The target is an RrF2 family transcriptional regulator from Frisingicoccus sp., or possibly one domain of it: MLITKEIDYSLRMLSALASGEQMTMGDICSHEWVPQQFGYKILKKLAKAGMVDITRGNGGGCRICCDLGQVTLYELVQAMGSETRISACMEAGYKCSRRQQNHNCCVIHNNLTDIQRVLEDELKKHTLGGLIGI

The starting binder is a nanobody, numbered sequentially along its chain rather than by an antibody scheme: QVQLAESGGGLVQPGGSLRLSCSASGGVFFLIPVGWYRQAPGKQRELVASIEPLDSDKTNYADSVKGRFTISRDNVEKRVYLEMNNLKPEDTAVYYCNAERYGEQYWGQGTQVTVSS

Backbone model:
């Protein structure tokens, strides 16, 4: 699925953080109806990608630290490690017997590559701020 | 739309060490490929090291610096570093941080590294 539950939940959590206020993970998950097990995984990935800051300890929480008007859906999908490939043959390192037998000449692969490019270009057109409504 | 800032250059003796740092505005820095380039007077800008996004184990180095330089990233400090060890006079150059986003390249203003006794 192109827009996974993880992507959906990450957009909800970023929406909760969009004001710039610090929130606990529990408050974010409660406010946005995100299961806590997903919440922990998502915040970890968002922090690794530099999109949120996490302050540990008592009185800590999460705060947005990126410009939602500049980060795109394509970049969020990459940060979550979600699959955007429409076919196995789009993946790096895929060994296709048909292409190997035809000296890397495959019309199906070429046409799917063009479709993949259009999909990726569309994801790059949408900022997270635009998707969230801010 | 991506603004890059380098720091950490300076004058150092042969065999010495320096650590360059690069940061970017907008919070997309760790979502895009980042590299260090250098340009000595009268020479073309050349790639020194690069690091792929979201995976610090996917790095590349120019042969001339392999084993002496290490590129890394720090998610807490939101920076990409170039650790330069066993510096030689041939490493003297202006060092540039580079990021590429959707085919567009972004450059910092550069930081001077001078290796001389």
């Amino acid at each position: 699925m192109l827009i996974t539950k993880e992507i959906d939940y990450s957009l909800r959590m970023l929406s909760a953080l969009a004001s710039g206020e610090q929130m606990t993970m529990g408050d974010i998950c409660s406010h946005e109806w995100v299961p806590q097990q997903f919440g922990y995984k998502i915040l970890k990935k968002l922090a690794k990608a530099g999109m949120v800051d996490i302050t540990r300890g008592n009185g800590g929480g999460c705060r947005i630290c990126c410009d939602l008007g500049q980060v795109t859906l394509y970049e969020l999908v990459q940060a979550m490690g979600s699959e955007t490939r429409i076919s196995a043959c789009m993946e790096a390192g895929y060994k296709c017997s048909r292409r190997q037998q035809n000296h890397n000449c495959c019309v199906i692969h070429n046409n799917l590559t063009d479709i993949q490019r259009v999909l990726e270009d569309e994801l790059k057109k949408h900022t997270l701020g635009g998707l969230i409504g801010i | 739309q991506v603004q890059l800032a380098e720091s950490g250059g300076g004058l150092v003796q042969p065999g010495g060490s320096l650590r360059l740092s690069c940061s970017a505005s907008g919070g997309v820095f760790f979502l895009i490929p980042v590299g260090w380039y250098r340009q000595a007077p009268g020479k073309q800008r050349e790639l020194v090291a690069s690091i792929e996004p979201l995976d610090s184990d996917k790095t590349n180095y120019a042969d001339s610096v392999k084993g002496r330089f290490t590129i890394s990233r720090d998610n807490v400090e939101k920076r990409v570093y170039l650790e330069m060890n066993n510096l030689k006079p041939e490493d003297t150059a202006v060092y540039y941080c580079n990021a590429e986003r959707y085919g567009e390249q972004y450059w910092g203003q550069g930081t001077q590294v001078t290796v001389s006794s």

The site spans helical target residues, including Lys48, Ala49, Tyr74, Glu75, Gln78, Ala79 and Lys124, and loop residues such as Met51 and Gln70 to Thr72. All three of the binder's CDR loops reach it, as do framework residues Asn75 and Lys78. Every structure and change in binding here is computed, and none has been checked by experiment. Each round mutates the parent, the best design so far.

## Round 1: Gly27 and Tyr102

What happens with G27D/Y102F? Gly27 in CDR1 grazes target Gly50 and Cys66. Tyr102 in CDR3 hydrogen-bonds to target Thr72 and Glu75 and rests against Tyr74, Glu75 and Lys124.

Predicted binding is weaker, and the binder has no reliable placement. Phenylalanine lacks tyrosine's hydroxyl, so lost hydrogen bonds may be responsible, though Asp27 could also contribute.

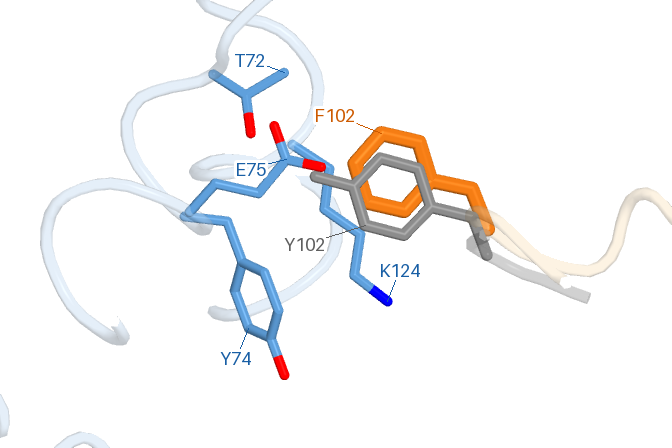
Y102F beside target Thr72, Tyr74, Glu75 and Lys124, with the old side chain gray, the new one orange and target residues blue. Each close-up shows one of several predicted models, with close polar atoms joined by dashes; the discussion ignores those that don't recur across predictions.

## Round 2: Gly27, Phe30 and Tyr102

How does G27Y/F30I/Y102D fare? Alongside the same glycine and tyrosine, it replaces CDR1's Phe30, which only brushes target Ala49.

The modelled interaction gets weaker, with no dependable pose. Aspartate removes the ring and could bring negative charge near target Glu75, although the CDR1 mutations cloud the cause.

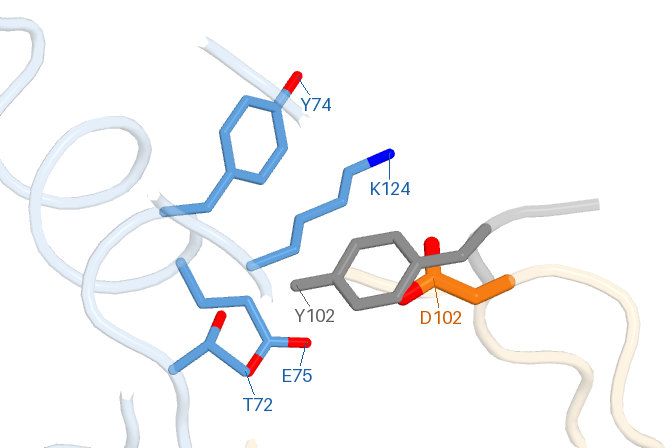
Y102D with target Thr72, Tyr74, Glu75 and Lys124.

## Round 3: Gly26, Leu54 and Arg101

What follows from G26K/L54E/R101I? Gly26 in CDR1 skims target Asp67. Leu54 in CDR2 lies against target Ala49 and Ala79, with a backbone hydrogen bond to Lys48. Arg101 in CDR3 forms a salt bridge with target Glu75 and hydrogen-bonds to Gln70's backbone.

Predicted binding weakens, and the arrangement becomes uncertain. Isoleucine can make neither of arginine's bonds, and glutamate probably suits the alanines poorly.

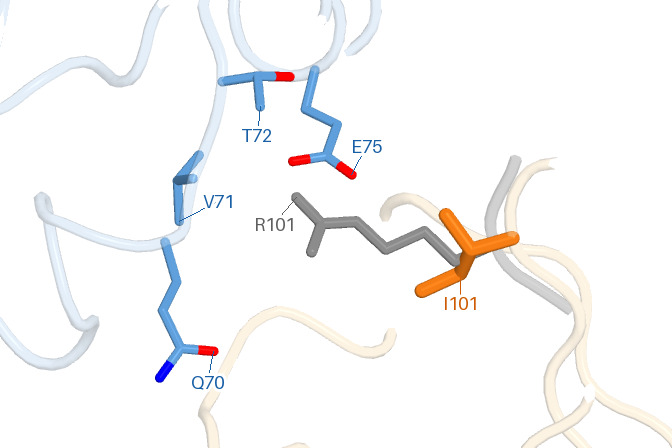
R101I overlaid on the parent's pose, near target Gln70, Val71, Thr72 and Glu75.

## Round 4: Leu54, Arg101 and Tyr102

Where does L54E/R101N/Y102H lead? It replaces the leucine on the target's alanines and both CDR3 residues bonded to target Glu75.

The result is weaker predicted binding and no trustworthy pose. Asparagine and histidine can form hydrogen bonds, but they are shorter than the originals and may not reach.

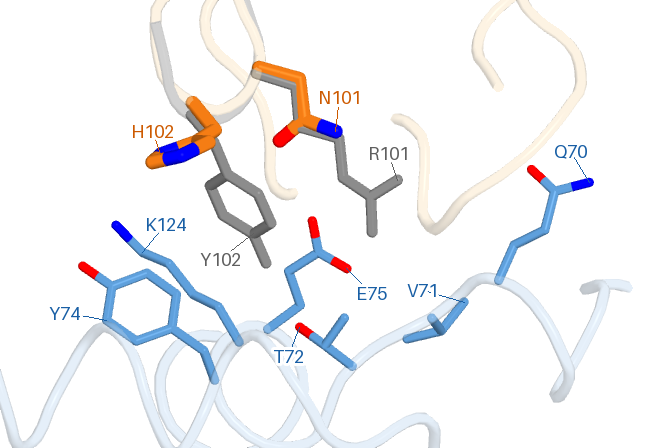
Y102H and R101N placed on the parent's pose, with target Gln70, Thr72, Tyr74, Glu75 and Lys124.

## Round 5: Gly27 and Leu54

What do the two rings of G27F/L54F do? They replace the glycine near target Gly50 and Cys66 and the leucine on Ala49 and Ala79.

The modelled interaction gets weaker, leaving no clear contacts to interpret. Every Gly27 replacement so far has accompanied a loss, perhaps because the loop needs glycine's flexibility, but none comes alone.

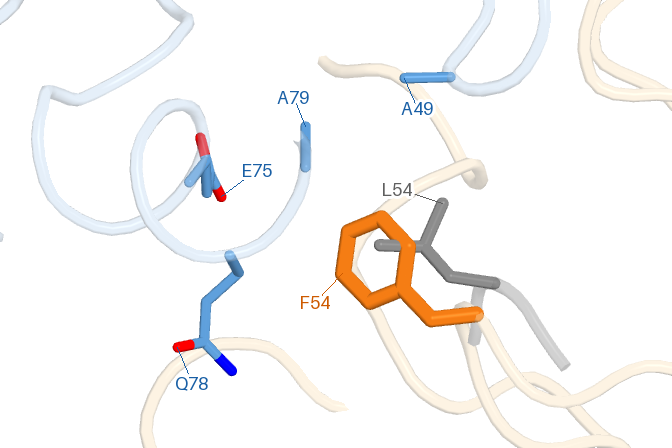
L54F among target Ala49, Glu75, Gln78 and Ala79.

## Round 6: Gly26, Leu54 and Tyr102

How does the complex respond to G26R/L54T/Y102S? Gly26 lies near target Asp67, Leu54 covers the alanines, and Tyr102 bonds to Thr72 and Glu75.

Binding is predicted to be weaker, and the pose is unresolved. Serine keeps a hydroxyl but probably cannot put it where tyrosine does, and threonine offers less nonpolar surface than leucine.

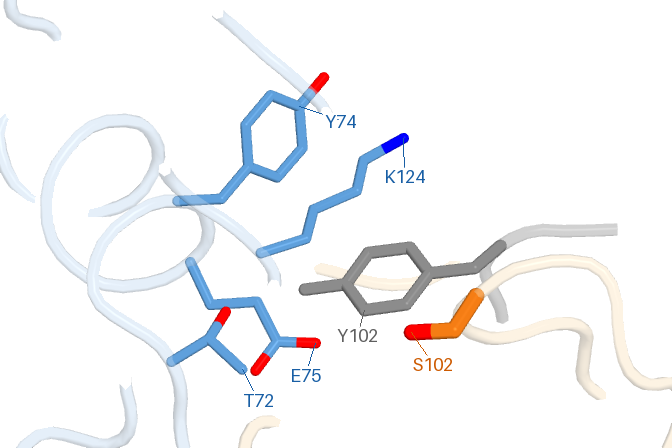
Y102S superimposed on the parent's pose, beside target Thr72, Tyr74, Glu75 and Lys124.

## Round 7: Phe29, Leu31 and Pro53

What comes of F29L/L31F/P53A? Leu31 in CDR1 sits against target Ala49, Val71 and Glu75, while Phe29 in CDR1 and Pro53 in CDR2 make no lasting target contact.

Predicted binding is stronger, and this becomes the parent. Phe31 meets target Glu75 and Ala79, while Leu29 and Ala53 stay clear. Binder Phe30 now leans on target Lys48 and Ala49, and Gly26 gains a backbone hydrogen bond with target Asp67. Binder Val28 leaves target Val71, and Leu54 leaves Ala49. The larger ring may reseat CDR1, though the mutations cannot be credited separately.

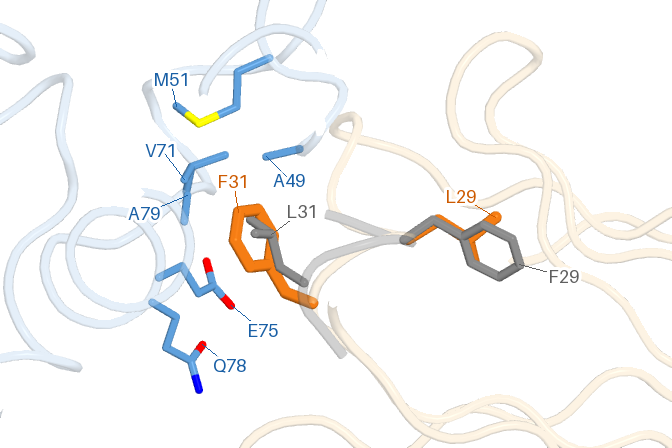
L31F and F29L, with target Ala49, Met51, Val71, Glu75, Gln78 and Ala79.

## Round 8: Val34 and Leu54

What does V34T/L54F do to this parent? Val34 in CDR1 has no regular target contact, and Leu54 now rests on target Gln78.

The modelled interaction gets weaker. The pose shifts, with Phe54 covering target Ala49, Glu75, Gln78 and Ala79 and Phe30 reaching Gly50. However, Gly26 loses its bond to target Asp67, Phe30 leaves Lys48, and Phe31 leaves Ala79. The CDR2 gain may come at CDR1's expense.

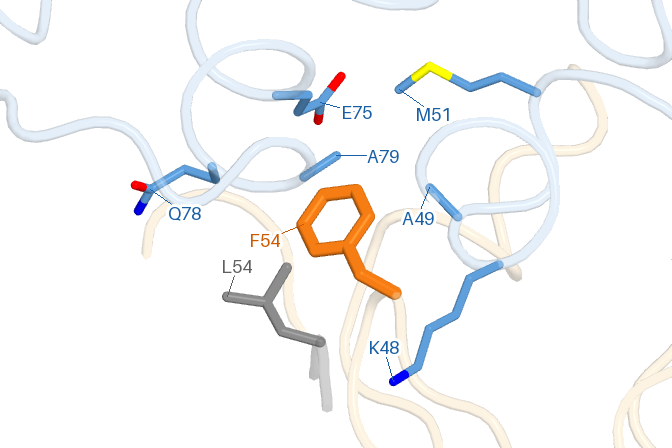
L54F near target Lys48, Ala49, Met51, Glu75, Gln78 and Ala79.

## Round 9: Phe31 and Asp57

Which way does F31N/D57S go? Phe31 lies on target Glu75 and Ala79, whereas Asp57 in CDR2 has no consistent partner.

Predicted binding is far weaker, with no credible placement. Exchanging an interface ring for a small polar amide is the likelier cause, since it gives up nonpolar packing.

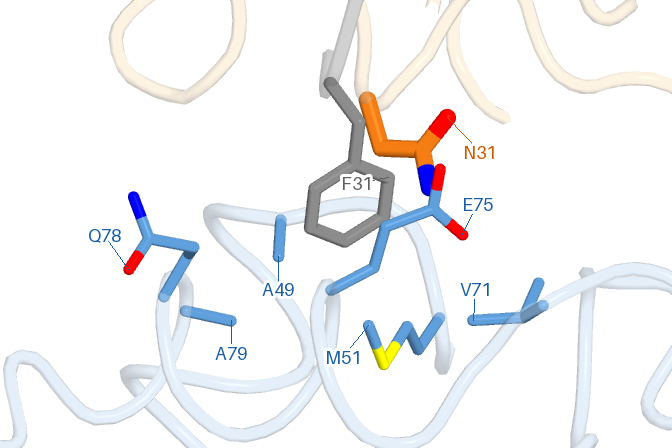
F31N with target Ala49, Met51, Val71, Glu75, Gln78 and Ala79.

## Round 10: Asp55, Arg101 and Tyr102

How do the conservative swaps D55E/R101K/Y102F turn out? Asp55 in CDR2 forms a salt bridge with target Lys48, while Arg101 and Tyr102 bond to Glu75, Gln70's backbone and Thr72.

The modelled interaction gets much weaker, and no pose is convincing. Charges and ring are preserved, so geometry may matter: lysine lacks arginine's broad array of hydrogen-bond donors, and phenylalanine lacks the hydroxyl.

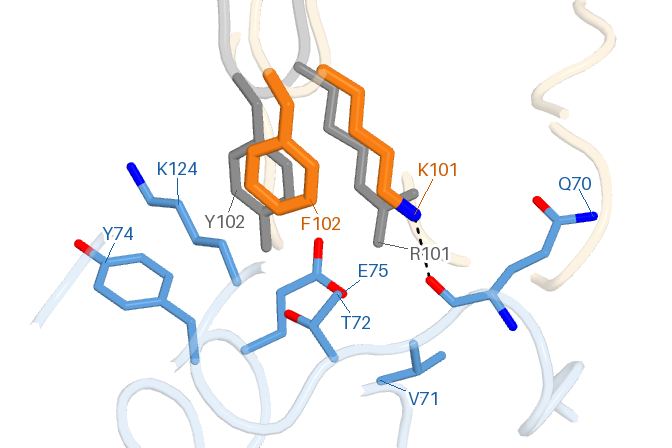
Y102F and R101K beside target Gln70, Thr72, Tyr74, Glu75 and Lys124.

## Round 11: Leu54 and Gln105

What about L54F/Q105N? Leu54 touches target Gln78, and Gln105 in CDR3 has no sustained target contact.

Predicted binding comes out weaker. Phe54 meets target Gln78 and Ala79, Phe30 also reaches Ala79, and Phe31 trades Ala79 for Met51. Asn105 remains clear of the target. These contacts do not explain the loss.

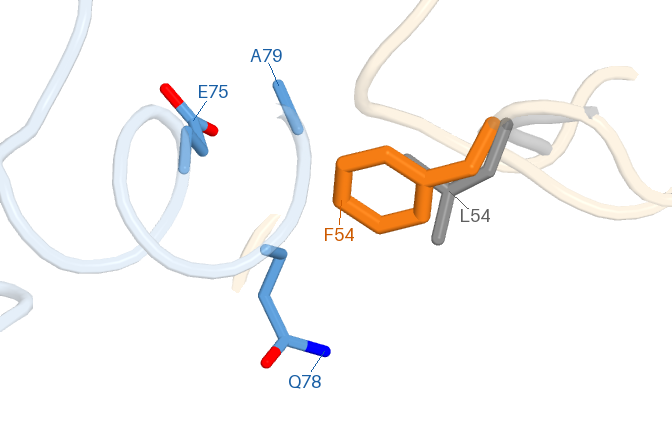
L54F with target Glu75, Gln78 and Ala79.

## Round 12: Arg101 and Tyr102

What is the effect of R101N/Y102I? It changes only the CDR3 pair that bonds to target Gln70, Thr72 and Glu75.

Predicted binding is much weaker, and the binder's position is uncertain. With nothing else mutated, the loss belongs to this pair, probably through the missing salt bridge, hydroxyl and ring.

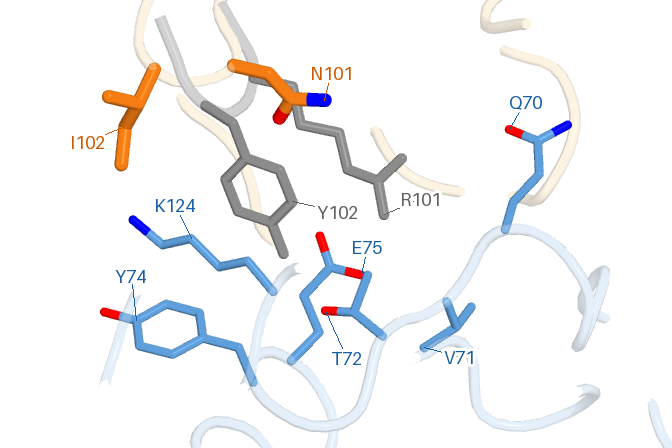
Y102I and R101N laid over the parent's pose, near target Gln70, Thr72, Tyr74, Glu75 and Lys124.

## Round 13: Phe31, Asp55 and Arg101

How does F31Y/D55E/R101N compare? Phe31 contacts target Glu75 and Ala79, Asp55 pairs with Lys48, and Arg101 pairs with Glu75.

The modelled interaction gets far weaker, without a reliable pose. Tyr102 is intact, so it evidently cannot compensate. Losing arginine's charge is a plausible cause, though the other mutations may add to it.

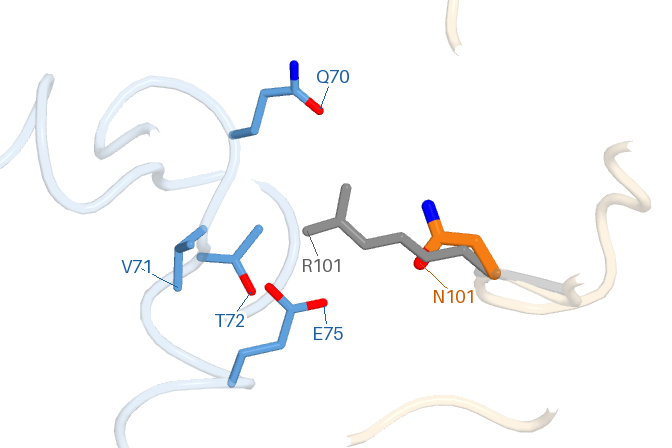
R101N overlaid on the parent's pose, with target Gln70, Val71, Thr72 and Glu75.

## Round 14: Phe30 and Arg101

What does F30K/R101N bring? Phe30 leans on target Lys48 and Ala49, and Arg101 links Gln70's backbone with Glu75.

Far weaker binding is predicted, with no settled arrangement. The salt bridge is again removed, and Lys30 may also be repelled by target Lys48.

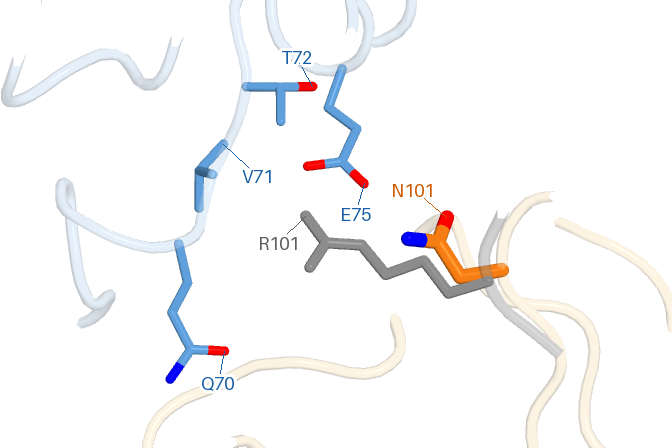
R101N set onto the parent's pose, beside target Gln70, Val71, Thr72 and Glu75.

## Round 15: Ile32 and Val34

What happens with I32F/V34T? Neither of these CDR1 residues holds a steady contact with the target.

The modelled interaction gets stronger, giving a new parent. Phe32 only brushes target Glu75 and Thr34 stays clear, but Phe31 gains Met51. Gly26 loses its bond to target Asp67, and Asp55 loses its salt bridge and packing with Lys48. The benefit may be indirect, through loop shape. V34T also appears in round 8's loss, so its own role is unclear.

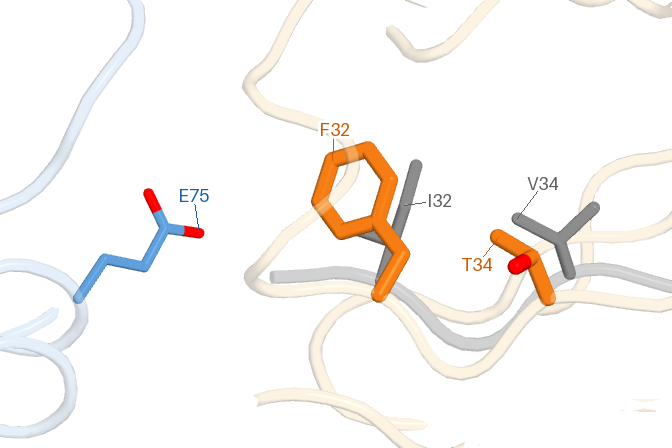
I32F and V34T, with target Glu75.

## Round 16: Pro33 and Leu54

How does P33T/L54F fare on this parent? Pro33 in CDR1 has no lasting target contact, and Leu54 rests on target Gln78.

Predicted binding is stronger, and both mutations are kept. Phe54 lies against target Tyr74, Glu75 and Gln78, while Thr33 stays off the target. Phe31 exchanges target Ala79 for Val71, Phe30 leaves Lys48, and binder Asn75 loses its hydrogen bond to Lys48's backbone. L54F accompanies losses in rounds 5, 8 and 11, so its value probably depends on context. A reshaped CDR1 may let the ring reach Tyr74.

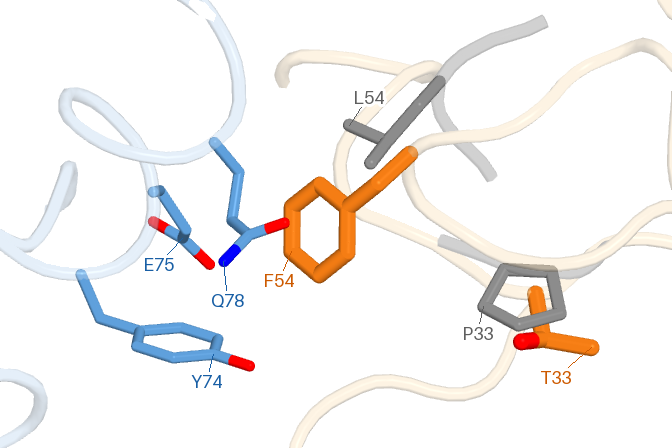
L54F and P33T, with target Tyr74, Glu75 and Gln78.

## The resulting design

The best design overall carries F29L/L31F/I32F/P33T/V34T/P53A/L54F: QVQLAESGGGLVQPGGSLRLSCSASGGVLFFFTTGWYRQAPGKQRELVASIEAFDSDKTNYADSVKGRFTISRDNVEKRVYLEMNNLKPEDTAVYYCNAERYGEQYWGQGTQVTVSS

Its predicted binding is far stronger than the starting design's, although the modelled interface is only moderately certain.

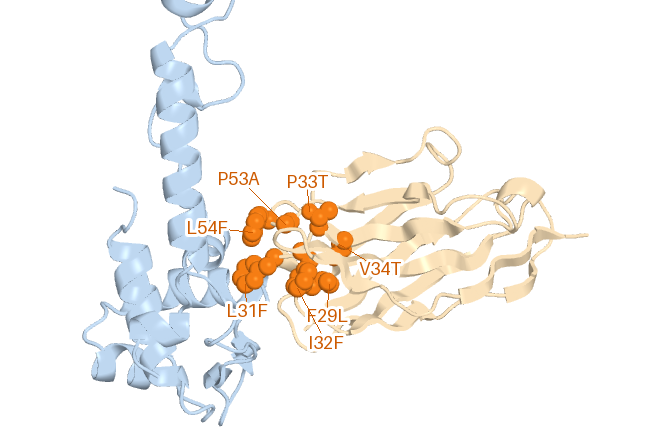
The whole final complex, with the target pale blue, the binder pale orange and side chains that differ from the start as orange spheres.

## What this target wants

The predictions favor a binder built around target Glu75. Arg101 supplies a long, positive side chain that pairs with it and reaches Gln70's backbone. Tyr102 hydrogen-bonds to Glu75 and Thr72 and packs against Lys124. Every variant replacing either has weaker predicted binding, though always with more than one mutation.

Beside this polar anchor, the predictions favor aromatic packing: binder Phe31 on target Met51, Val71 and Glu75, Phe30 on Ala49 and, given suitable surrounding loops, Phe54 on Tyr74, Glu75 and Gln78. Framework Lys78 adds a hydrogen bond to the backbone of target Cys65, while bonds to Lys48 and Asp67 appear dispensable.

On less direct evidence, they argue against polar or charged replacements at binder positions 30, 31 and 54, and against replacing Gly26 or Gly27. Loop residues with little target contact are worth varying, since every predicted gain includes some.